The target was a bacterial ABM domain-containing protein. Its site was a mostly helical surface with adjoining loop residues.

Target sequence: MIVVAGNIFIPAEKRAACLEATATLQQATRDKEPGCLAYVFGADPCRDDVIAVYELWETPPDLAAHFLHPNYTNMRAKLGEMGITGADVKKYRVDAVAPVYNSDQIATVDF

Starting antibody Fv: VH: EVKLQESGGGLVQPGGSLKLSCATSGFTLSDYLMYWVRQTPEKRLEWVAYIIGINAETYYPDTVKGRFTISRDNAKNTLYLQMSRLKSEDTAMYYCARYDPSTGDDYWGQGTTVTVSS VL: DIVLTQSPSSLSASLGDTITITCHASQNVYGILSWYQQKPGNIPKLLIYKASKLQTGVPSRFSGSGSGTGFTLTISSLQPEDIATYYCQQLYPGSLTFGGGTKLEIK

Predicted structure:
């Protein structure tokens, strides 16, 4: 399981148009790519020049297939066309997953 | 129904040029990774080009880079392979294909033969 | 380009046998490896994708395994219709290559 997460930077006046222009590609990634468990590029409510990125992929081959998919190629192209200025997006290898709340409904850091 | 049909093969002299066509139907061409692959008389399978995405990013192996050009016309649902400076080792059956590495969907045409001979 | 080295180049086996074919990649292909079957006179047919996923309609006696640079196709309970040439294939950004093939004969 791999988490891909981080920030994409864009002039504030271009962000809304960028998110609108990429919405169909985001939906296509969710719908058509096996192993895509989450895929969202959205507005950071506290930083108007930031697009927050969250992706979850079931296996490394699933993410590798995504990098070879037209949805990925087209998403990269659209983001560049819409004027992104940079990115700080990383992948994280997941070794454990647990709910934030335990069986007693208490938030814990325990797995 | 997904269909792919190659045409434009034939006999050509060394140093010559040939343009292959692949008529497609049943899908939007720019939504897929499209490629040309050849099978030599020795039965080796060799890719010769692929094209991907709305901006038509193209890729080639060193063996044909600079000699072959993949392109497409989305309005005509047609994939092309322009071949130049042909050599005897380019003799093969040429297939166009559609590949989706996420789902394993893989479609090949029936091929068109290119023979490079004096 | 990424080089795929298939072994063996040819193989003779009996009906009912289990056989293995190996494919070695010159660099990590991150599990985007496919196996194709080509029967005489036909175009290649996809059997396995993402190293281990069975294509729809392919008998369960076919299986794939491996990761990184080493991959294996296994055919159990060999049948007469398995006479074919088998190819591994990888896709990596900017590279789509095939192995040299393995010709399977039933003795």
């Amino acid at each position: 399981m791999i988490v891909v997460a981080g920030n994409i930077f864009i002039p504030a006046e271009k962000r809304a148009a960028c998110l609108e222009a990429t919405a169909t590609l985001q939906q296509a990634t969710r719908d058509k790519e096996p192993g895509c468990l989450a895929y969202v590029f959205g507005a950071d409510p506290c930083r108007d020049d930031v697009i927050a990125v969250y992706e979850l992929w079931e296996t490394p081959p699933d993410l590798a297939a995504h990098f070879l998919h037209p949805n990925y190629t087209n998403m990269r192209a659209k983001l560049g066309e819409m004027g992104i200025t940079g990115a700080d997006v990383k992948k994280y290898r997941v070794d454990a997953v647990a709910p934030v709340y335990n069986s007693d409904q208490i938030a814990t850091v325990d797995f | 129904e997904v269909k792919l049909q190659e045409s434009g093969g034939g006999l050509v002299q060394p140093g010559g040029s040939l343009k292959l066509s692949c008529a497609t139907s049943g899908f939007t061409l720019s939504d897929y990774l499209m490629y040309w692959v050849r099978q030599t008389p020795e039965k080796r399978l060799e890719w010769v080009a692929y094209i991907i995405g709305i901006n038509a990013e193209t890729y080639y192996p060193d063996t044909v880079k600079g000699r072959f050009t993949i392109s497409r016309d989305n309005a005509k649902n047609t994939l092309y392979l322009q071949m130049s400076r042909l050599k005897s080792e380019d003799t093969a059956m040429y297939y166009c294909a559609r590949y989706d590495p996420s789902t394993g969907d893989d479609y090949w045409g029936q091929g068109t033969t290119v023979t490079v001979s004096s | 380009d990424i080089v795929l080295t298939q072994s063996p180049s040819s193989l003779s086996a009996s009906l009912g046998d289990t056989i293995t074919i190996t494919c070695h990649a010159s660099q990590n292909v991150y599990g985007i490896l496919s196996w194709y079957q080509q029967k005489p006179g036909n175009i290649p047919k996809l059997l396995i994708y993402k190293a281990s996923k069975l294509q729809t309609g392919v008998p369960s006696r076919f299986s794939g395994s491996g990761s990184g640079t080493g991959f294996t196709l296994t055919i159990s309970s060999l049948q007469p219709e398995d006479i074919a040439t088998y190819y591994c294939q990888q896709l990596y950004p900017g590279s789509l290559t095939f192995g040299g093939g393995t010709k399977l004969e039933i003795k």

Binder residues carry H: or L: for the heavy or light chain, numbered sequentially along each, and target residues have no prefix. Initially, the light chain met Pro61, Asp62, Ala64, Ala65 and Leu68, while the heavy chain covered Pro34, Pro70, Thr73, Asn74 and Arg76. All structures and outcomes here come from computed predictions, not from measurements.

## Step 1: L:Tyr92

The first swap was L:tyrosine 92 to glycine in CDR-L3, where the tyrosine only grazed Leu68. It was expected to help, and the variant became the incumbent. Glycine was equally peripheral, but H:Ile52 gained Thr73 and H:Pro101 gained Ala65 and His69, while L:Ile32 lost Pro61 and Leu68. Removing the ring may have let the heavy chain settle closer.

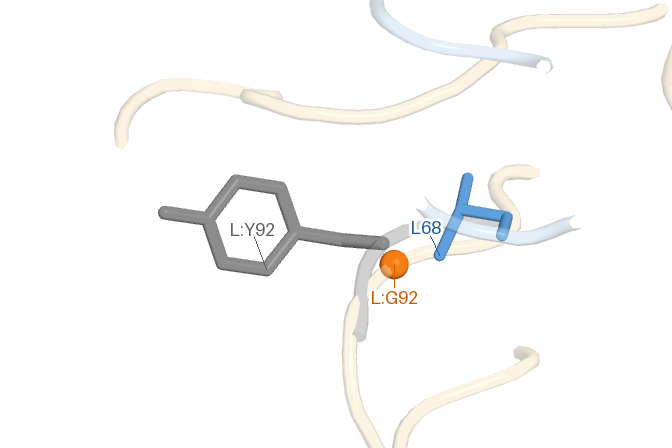
L:tyrosine 92 to glycine beside Leu68, with the old side chain gray, the new residue orange and the target blue. Throughout, dashed lines are the polar contacts of just the one model drawn; the text counts only contacts that most of the models share.

## Step 2: H:Asp31

In CDR-H1, H:aspartate 31 to lysine reversed a charge at the fringe of Pro70. The variant underperformed in silico and was dropped. Lysine stayed marginal, and H:Pro101 lost Ala65, Leu68 and His69, suggesting an indirect disturbance of CDR-H3.

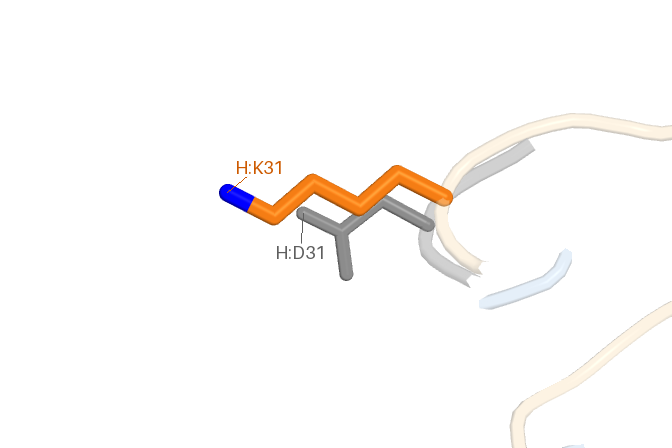
H:aspartate 31 to lysine, with no target residue near enough to draw.

## Step 3: H:Asp31 and L:Leu91

H:aspartate 31 to asparagine, near Pro70, accompanied L:leucine 91 to asparagine, where CDR-L3 rested against Leu68. The pair was expected to hurt greatly and was discarded. No reliable pose emerged. A polar amide may suit Leu68 poorly, though neither swap was tested alone.

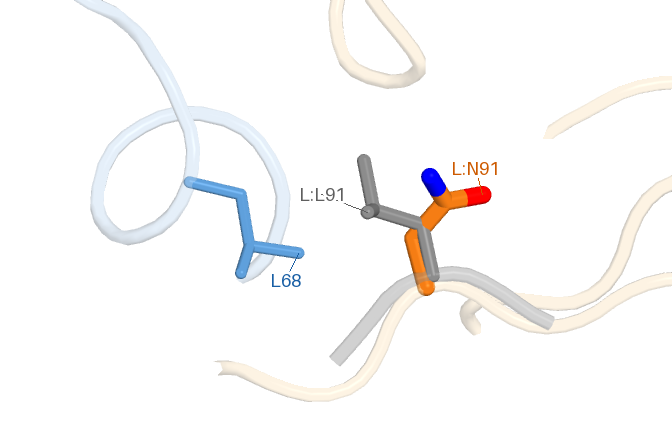
L:leucine 91 to asparagine beside Leu68, overlaid on the earlier design's pose.

## Step 4: H:Asp31 and H:Asp100

H:aspartate 31 to methionine and, in CDR-H3, H:aspartate 100 to tyrosine replaced residues that brushed Pro70 and His69, respectively. This design underperformed badly in silico, so the incumbent stayed. Its placement was uncertain, leaving no contacts to interpret. The aspartates may have supported loop shapes that larger, neutral residues could not.

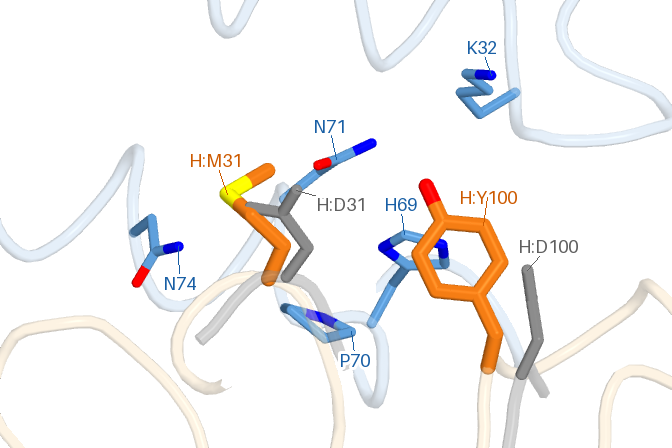
H:aspartate 100 to tyrosine and H:aspartate 31 to methionine, with Lys32, His69, Pro70, Asn71 and Asn74.

## Step 5: H:Tyr32 and H:Glu57

H:tyrosine 32 to tryptophan came with H:glutamate 57 to arginine. The tyrosine skimmed Pro70, while the CDR-H2 glutamate lay against Thr73 and formed a salt bridge with Arg76. Expected to hurt, the swaps were not kept. Tryptophan still skimmed Pro70, arginine found no stable partner, and H:Pro101 lost its packing, although L:Ile32 regained Leu68. Repulsion from Arg76 plausibly contributed.

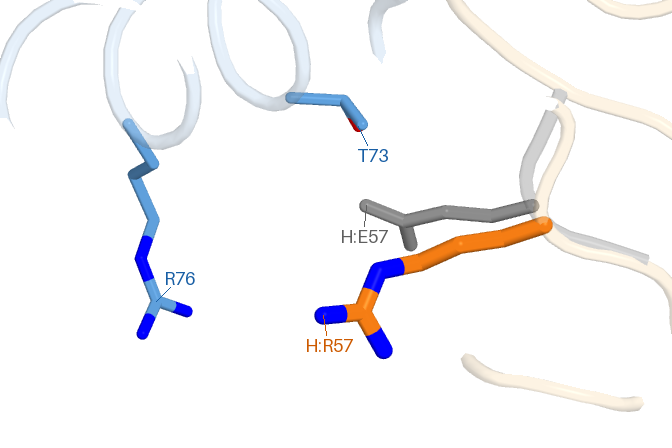
H:glutamate 57 to arginine, with Thr73 and Arg76.

## Step 6: L:Val29

L:valine 29 to asparagine altered a CDR-L1 residue with no lasting target contact. The prediction was essentially unchanged, and the incumbent remained. Asparagine did not engage the target either, which probably explains the tolerance.

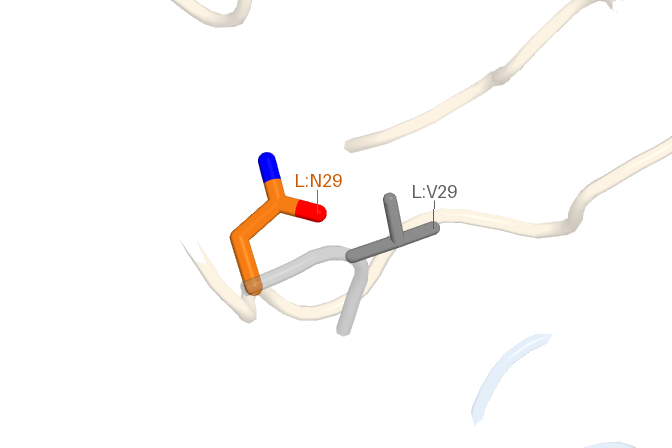
L:valine 29 to asparagine, with the old binder overlaid on the new pose and no target residue within drawing range.

## Step 7: L:Lys50

L:lysine 50 to tryptophan replaced a CDR-L2 residue that leaned on Pro61 and formed a salt bridge with Asp62. The swap was expected to hurt severely and was rejected. Tryptophan met Pro34 instead. H:Ser102 traded Glu33 for a hydrogen bond to His69, H:Pro101 traded Ala65 for Pro70, and H:Ile52 lost Thr73. Losing the charge pair while adding bulk likely shifted the interface.

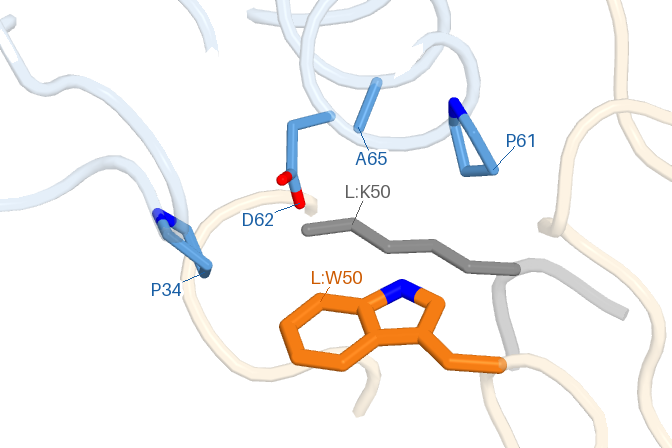
L:lysine 50 to tryptophan, with Pro34, Pro61, Asp62 and Ala65.

## Step 8: H:Pro101 and L:Tyr30

H:proline 101 to arginine was paired with L:tyrosine 30 to arginine. The proline nestled against Ala65, Leu68 and His69, whereas the tyrosine scarcely reached Ala64. In silico, the pair underperformed by a wide margin and was dropped. No dependable pose was found. A long, charged residue may fit the proline's largely nonpolar niche poorly, but either swap could have been responsible.

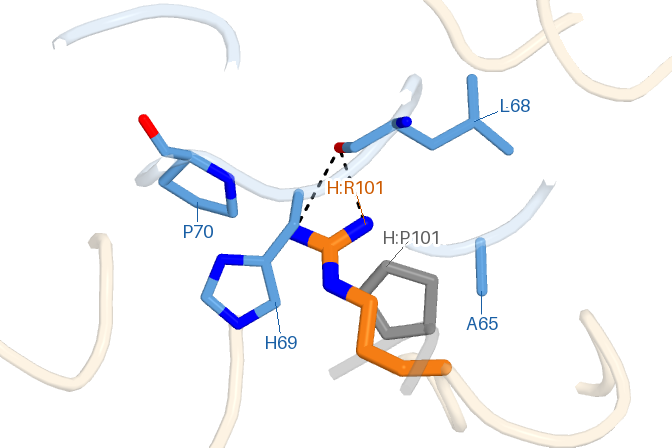
H:proline 101 to arginine, with Ala65, Leu68, His69 and Pro70.

## Step 9: H:Asn55 and H:Ser102

This step combined H:asparagine 55 to lysine, at the edge of Ala77, with H:serine 102 to arginine, where serine sat against Glu33. Together they were expected to hurt greatly, and the incumbent stood. The binder could not be placed with confidence. Although arginine could in principle pair with Glu33, crowding may have outweighed any attraction.

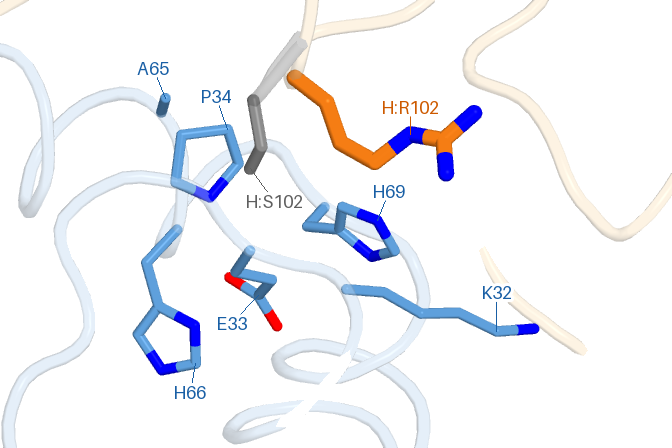
H:serine 102 to arginine, with Lys32, Glu33, Pro34, Ala65, His66 and His69.

## Step 10: H:Ser30 and L:Leu91

H:serine 30 to asparagine joined L:leucine 91 to valine. The serine lightly touched Pro70 and Asn74, and the leucine pressed on Leu68. The variant underperformed in silico and was set aside. Both replacements kept those contacts, while packing against Pro61 passed from L:Lys50 to L:Ile32. These small shifts did not explain the result.

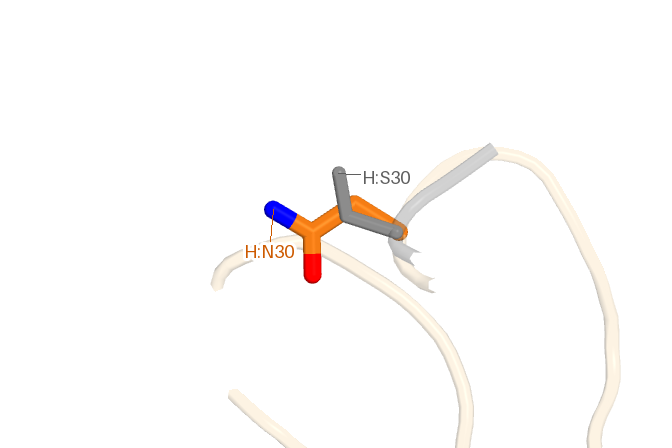
H:serine 30 to asparagine, with no target residue close enough to show.

## Step 11: H:Ile54 and L:Ala51

H:isoleucine 54 to asparagine was made alongside L:alanine 51 to isoleucine. In CDR-H2, H:Ile54 held Asn74 through packing and a backbone hydrogen bond; the CDR-L2 alanine had no steady partner. This design outperformed the incumbent in silico and replaced it. H:Asn54 kept both interactions, L:Ile51 just reached Pro61, and H:Pro101 lost His69. A polar neighbor for Asn74, extra nonpolar surface near Pro61, or both could account for the gain.

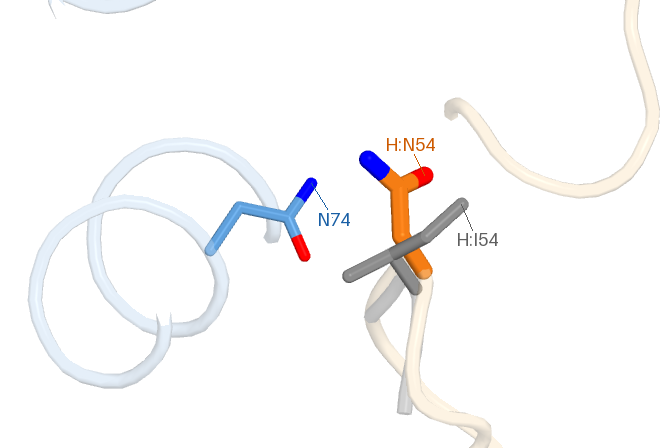
H:isoleucine 54 to asparagine beside Asn74.

## Step 12: H:Gly53 and L:Tyr30

The swaps were H:glycine 53 to alanine and L:tyrosine 30 to tryptophan. Glycine had faint contact with Pro70, Thr73 and Asn74, as tyrosine did with Ala64. The combination underperformed heavily in silico and was not retained. Alanine now pressed on Pro70 and tryptophan on Phe67, but H:Ile52 lost Pro70, H:Asn54 its backbone hydrogen bond, and L:Pro93 its hold on Leu68. Added bulk at either position may have displaced these neighbors.

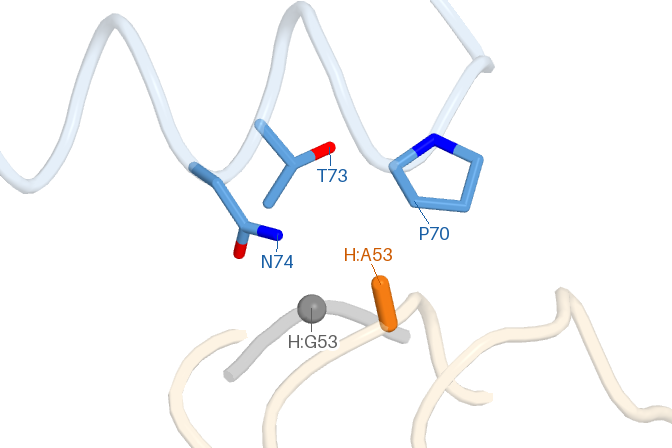
H:glycine 53 to alanine, with Pro70, Thr73 and Asn74.

## Step 13: L:Ile32

L:isoleucine 32 to phenylalanine enlarged a CDR-L1 residue seated on Ala64 and Ala65. It was expected to hurt substantially, so isoleucine stayed. The ring lay on Ala65 and Leu68, while H:Ser102 moved from Glu33 to Pro34 and H:Thr103 lost Pro34. This alanine patch probably left too little room for a rigid ring.

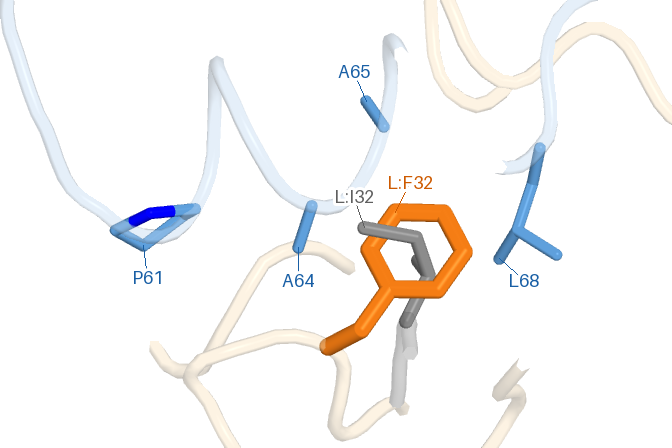
L:isoleucine 32 to phenylalanine, with Pro61, Ala64, Ala65 and Leu68.

## Step 14: H:Pro101 and L:Leu91

H:proline 101 to leucine came with L:leucine 91 to alanine. Both old residues rested on Leu68, and the proline also on Ala65. Outperforming in silico, the variant became the incumbent. Both replacements only grazed those partners, L:Pro93 lost Leu68, and L:Ile32 regained Pro61. The contacts did not readily explain the gain, though one residue shrinking may have made room for the other.

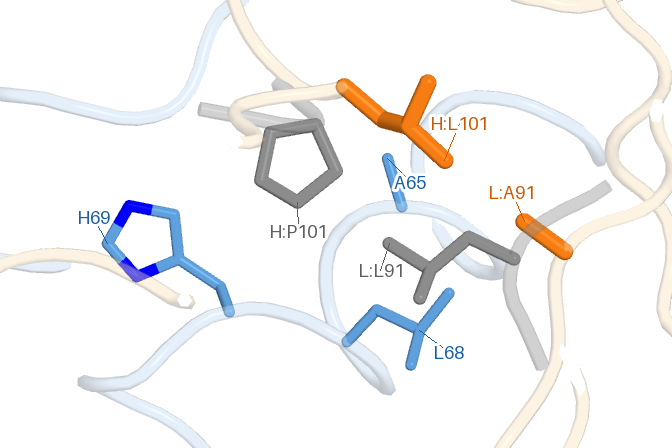
H:proline 101 to leucine and L:leucine 91 to alanine, with Ala65, Leu68 and His69.

## Step 15: H:Leu33 and L:Ile51

H:leucine 33 to valine and L:isoleucine 51 to tyrosine changed residues then packed against Leu68 and Pro61, respectively. The variant came out about level in silico and was not adopted. Valine met Pro70 and tyrosine kept Pro61. H:Leu101 and L:Pro93 picked up Leu68 while H:Glu57 lost Thr73, so gains and losses may have balanced.

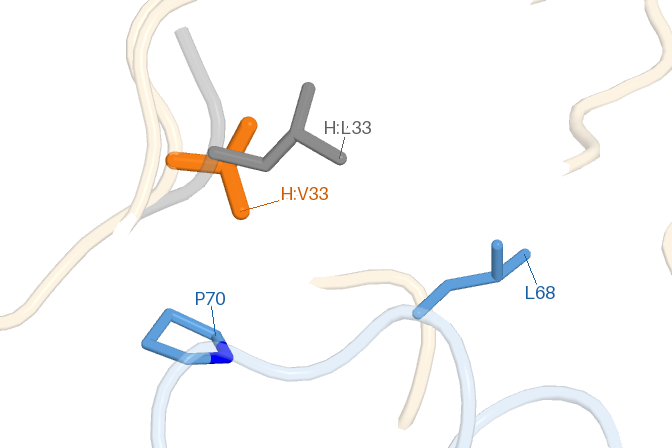
H:leucine 33 to valine, with Leu68 and Pro70.

## The resulting design and the target's preferences

The best design came from step 14 and far outperformed the start in silico, with a confidently predicted interface. Its new residues were H:Asn54, H:Leu101, L:Ile51, L:Ala91 and L:Gly92.

Final sequences: VH: EVKLQESGGGLVQPGGSLKLSCATSGFTLSDYLMYWVRQTPEKRLEWVAYIIGNNAETYYPDTVKGRFTISRDNAKNTLYLQMSRLKSEDTAMYYCARYDLSTGDDYWGQGTTVTVSS VL: DIVLTQSPSSLSASLGDTITITCHASQNVYGILSWYQQKPGNIPKLLIYKISKLQTGVPSRFSGSGSGTGFTLTISSLQPEDIATYYCQQAGPGSLTFGGGTKLEIK

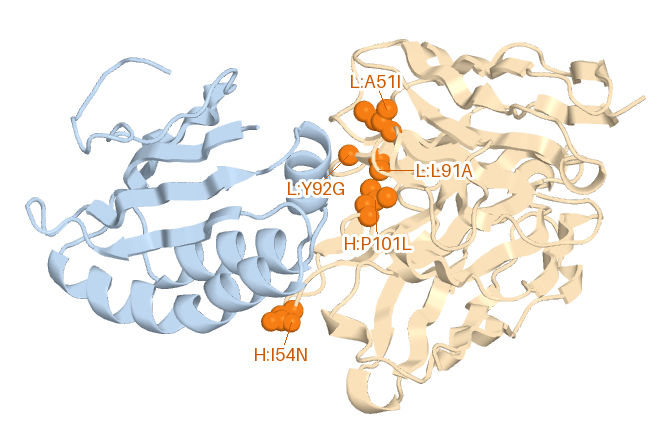
The final complex, with the target pale blue, the binder pale orange and side chains that differ from the start as orange spheres.

The predictions favored two complementary charges, L:Lys50 against Asp62 and H:Glu57 against Arg76. Aliphatic side chains supplied much of the packing: L:Ile32 on Pro61, Ala64 and Ala65, L:Ile51 on Pro61, H:Leu33 on Leu68, and H:Ile52 on Pro70 and Thr73. Valine at H:33 and tyrosine at L:51 were tolerated together. Compact polar residues completed the interface, with H:Ser102 on Glu33, H:Thr103 on Pro34, and H:Asn54 keeping the backbone hydrogen bond to Asn74. In CDR-L3, the predictions preferred glycine at L:92 and, when paired with H:Leu101, alanine at L:91.

Single swaps argued against tryptophan at L:50, phenylalanine at L:32 and lysine at H:31. Paired swaps argued, less specifically, against arginine at H:57, H:101 or H:102, asparagine at L:91, and replacing H:Gly53, H:Asp100 or L:Tyr30. Overall, the predictions favored keeping both salt bridges and avoiding large side chains where the loops already lay close to the target.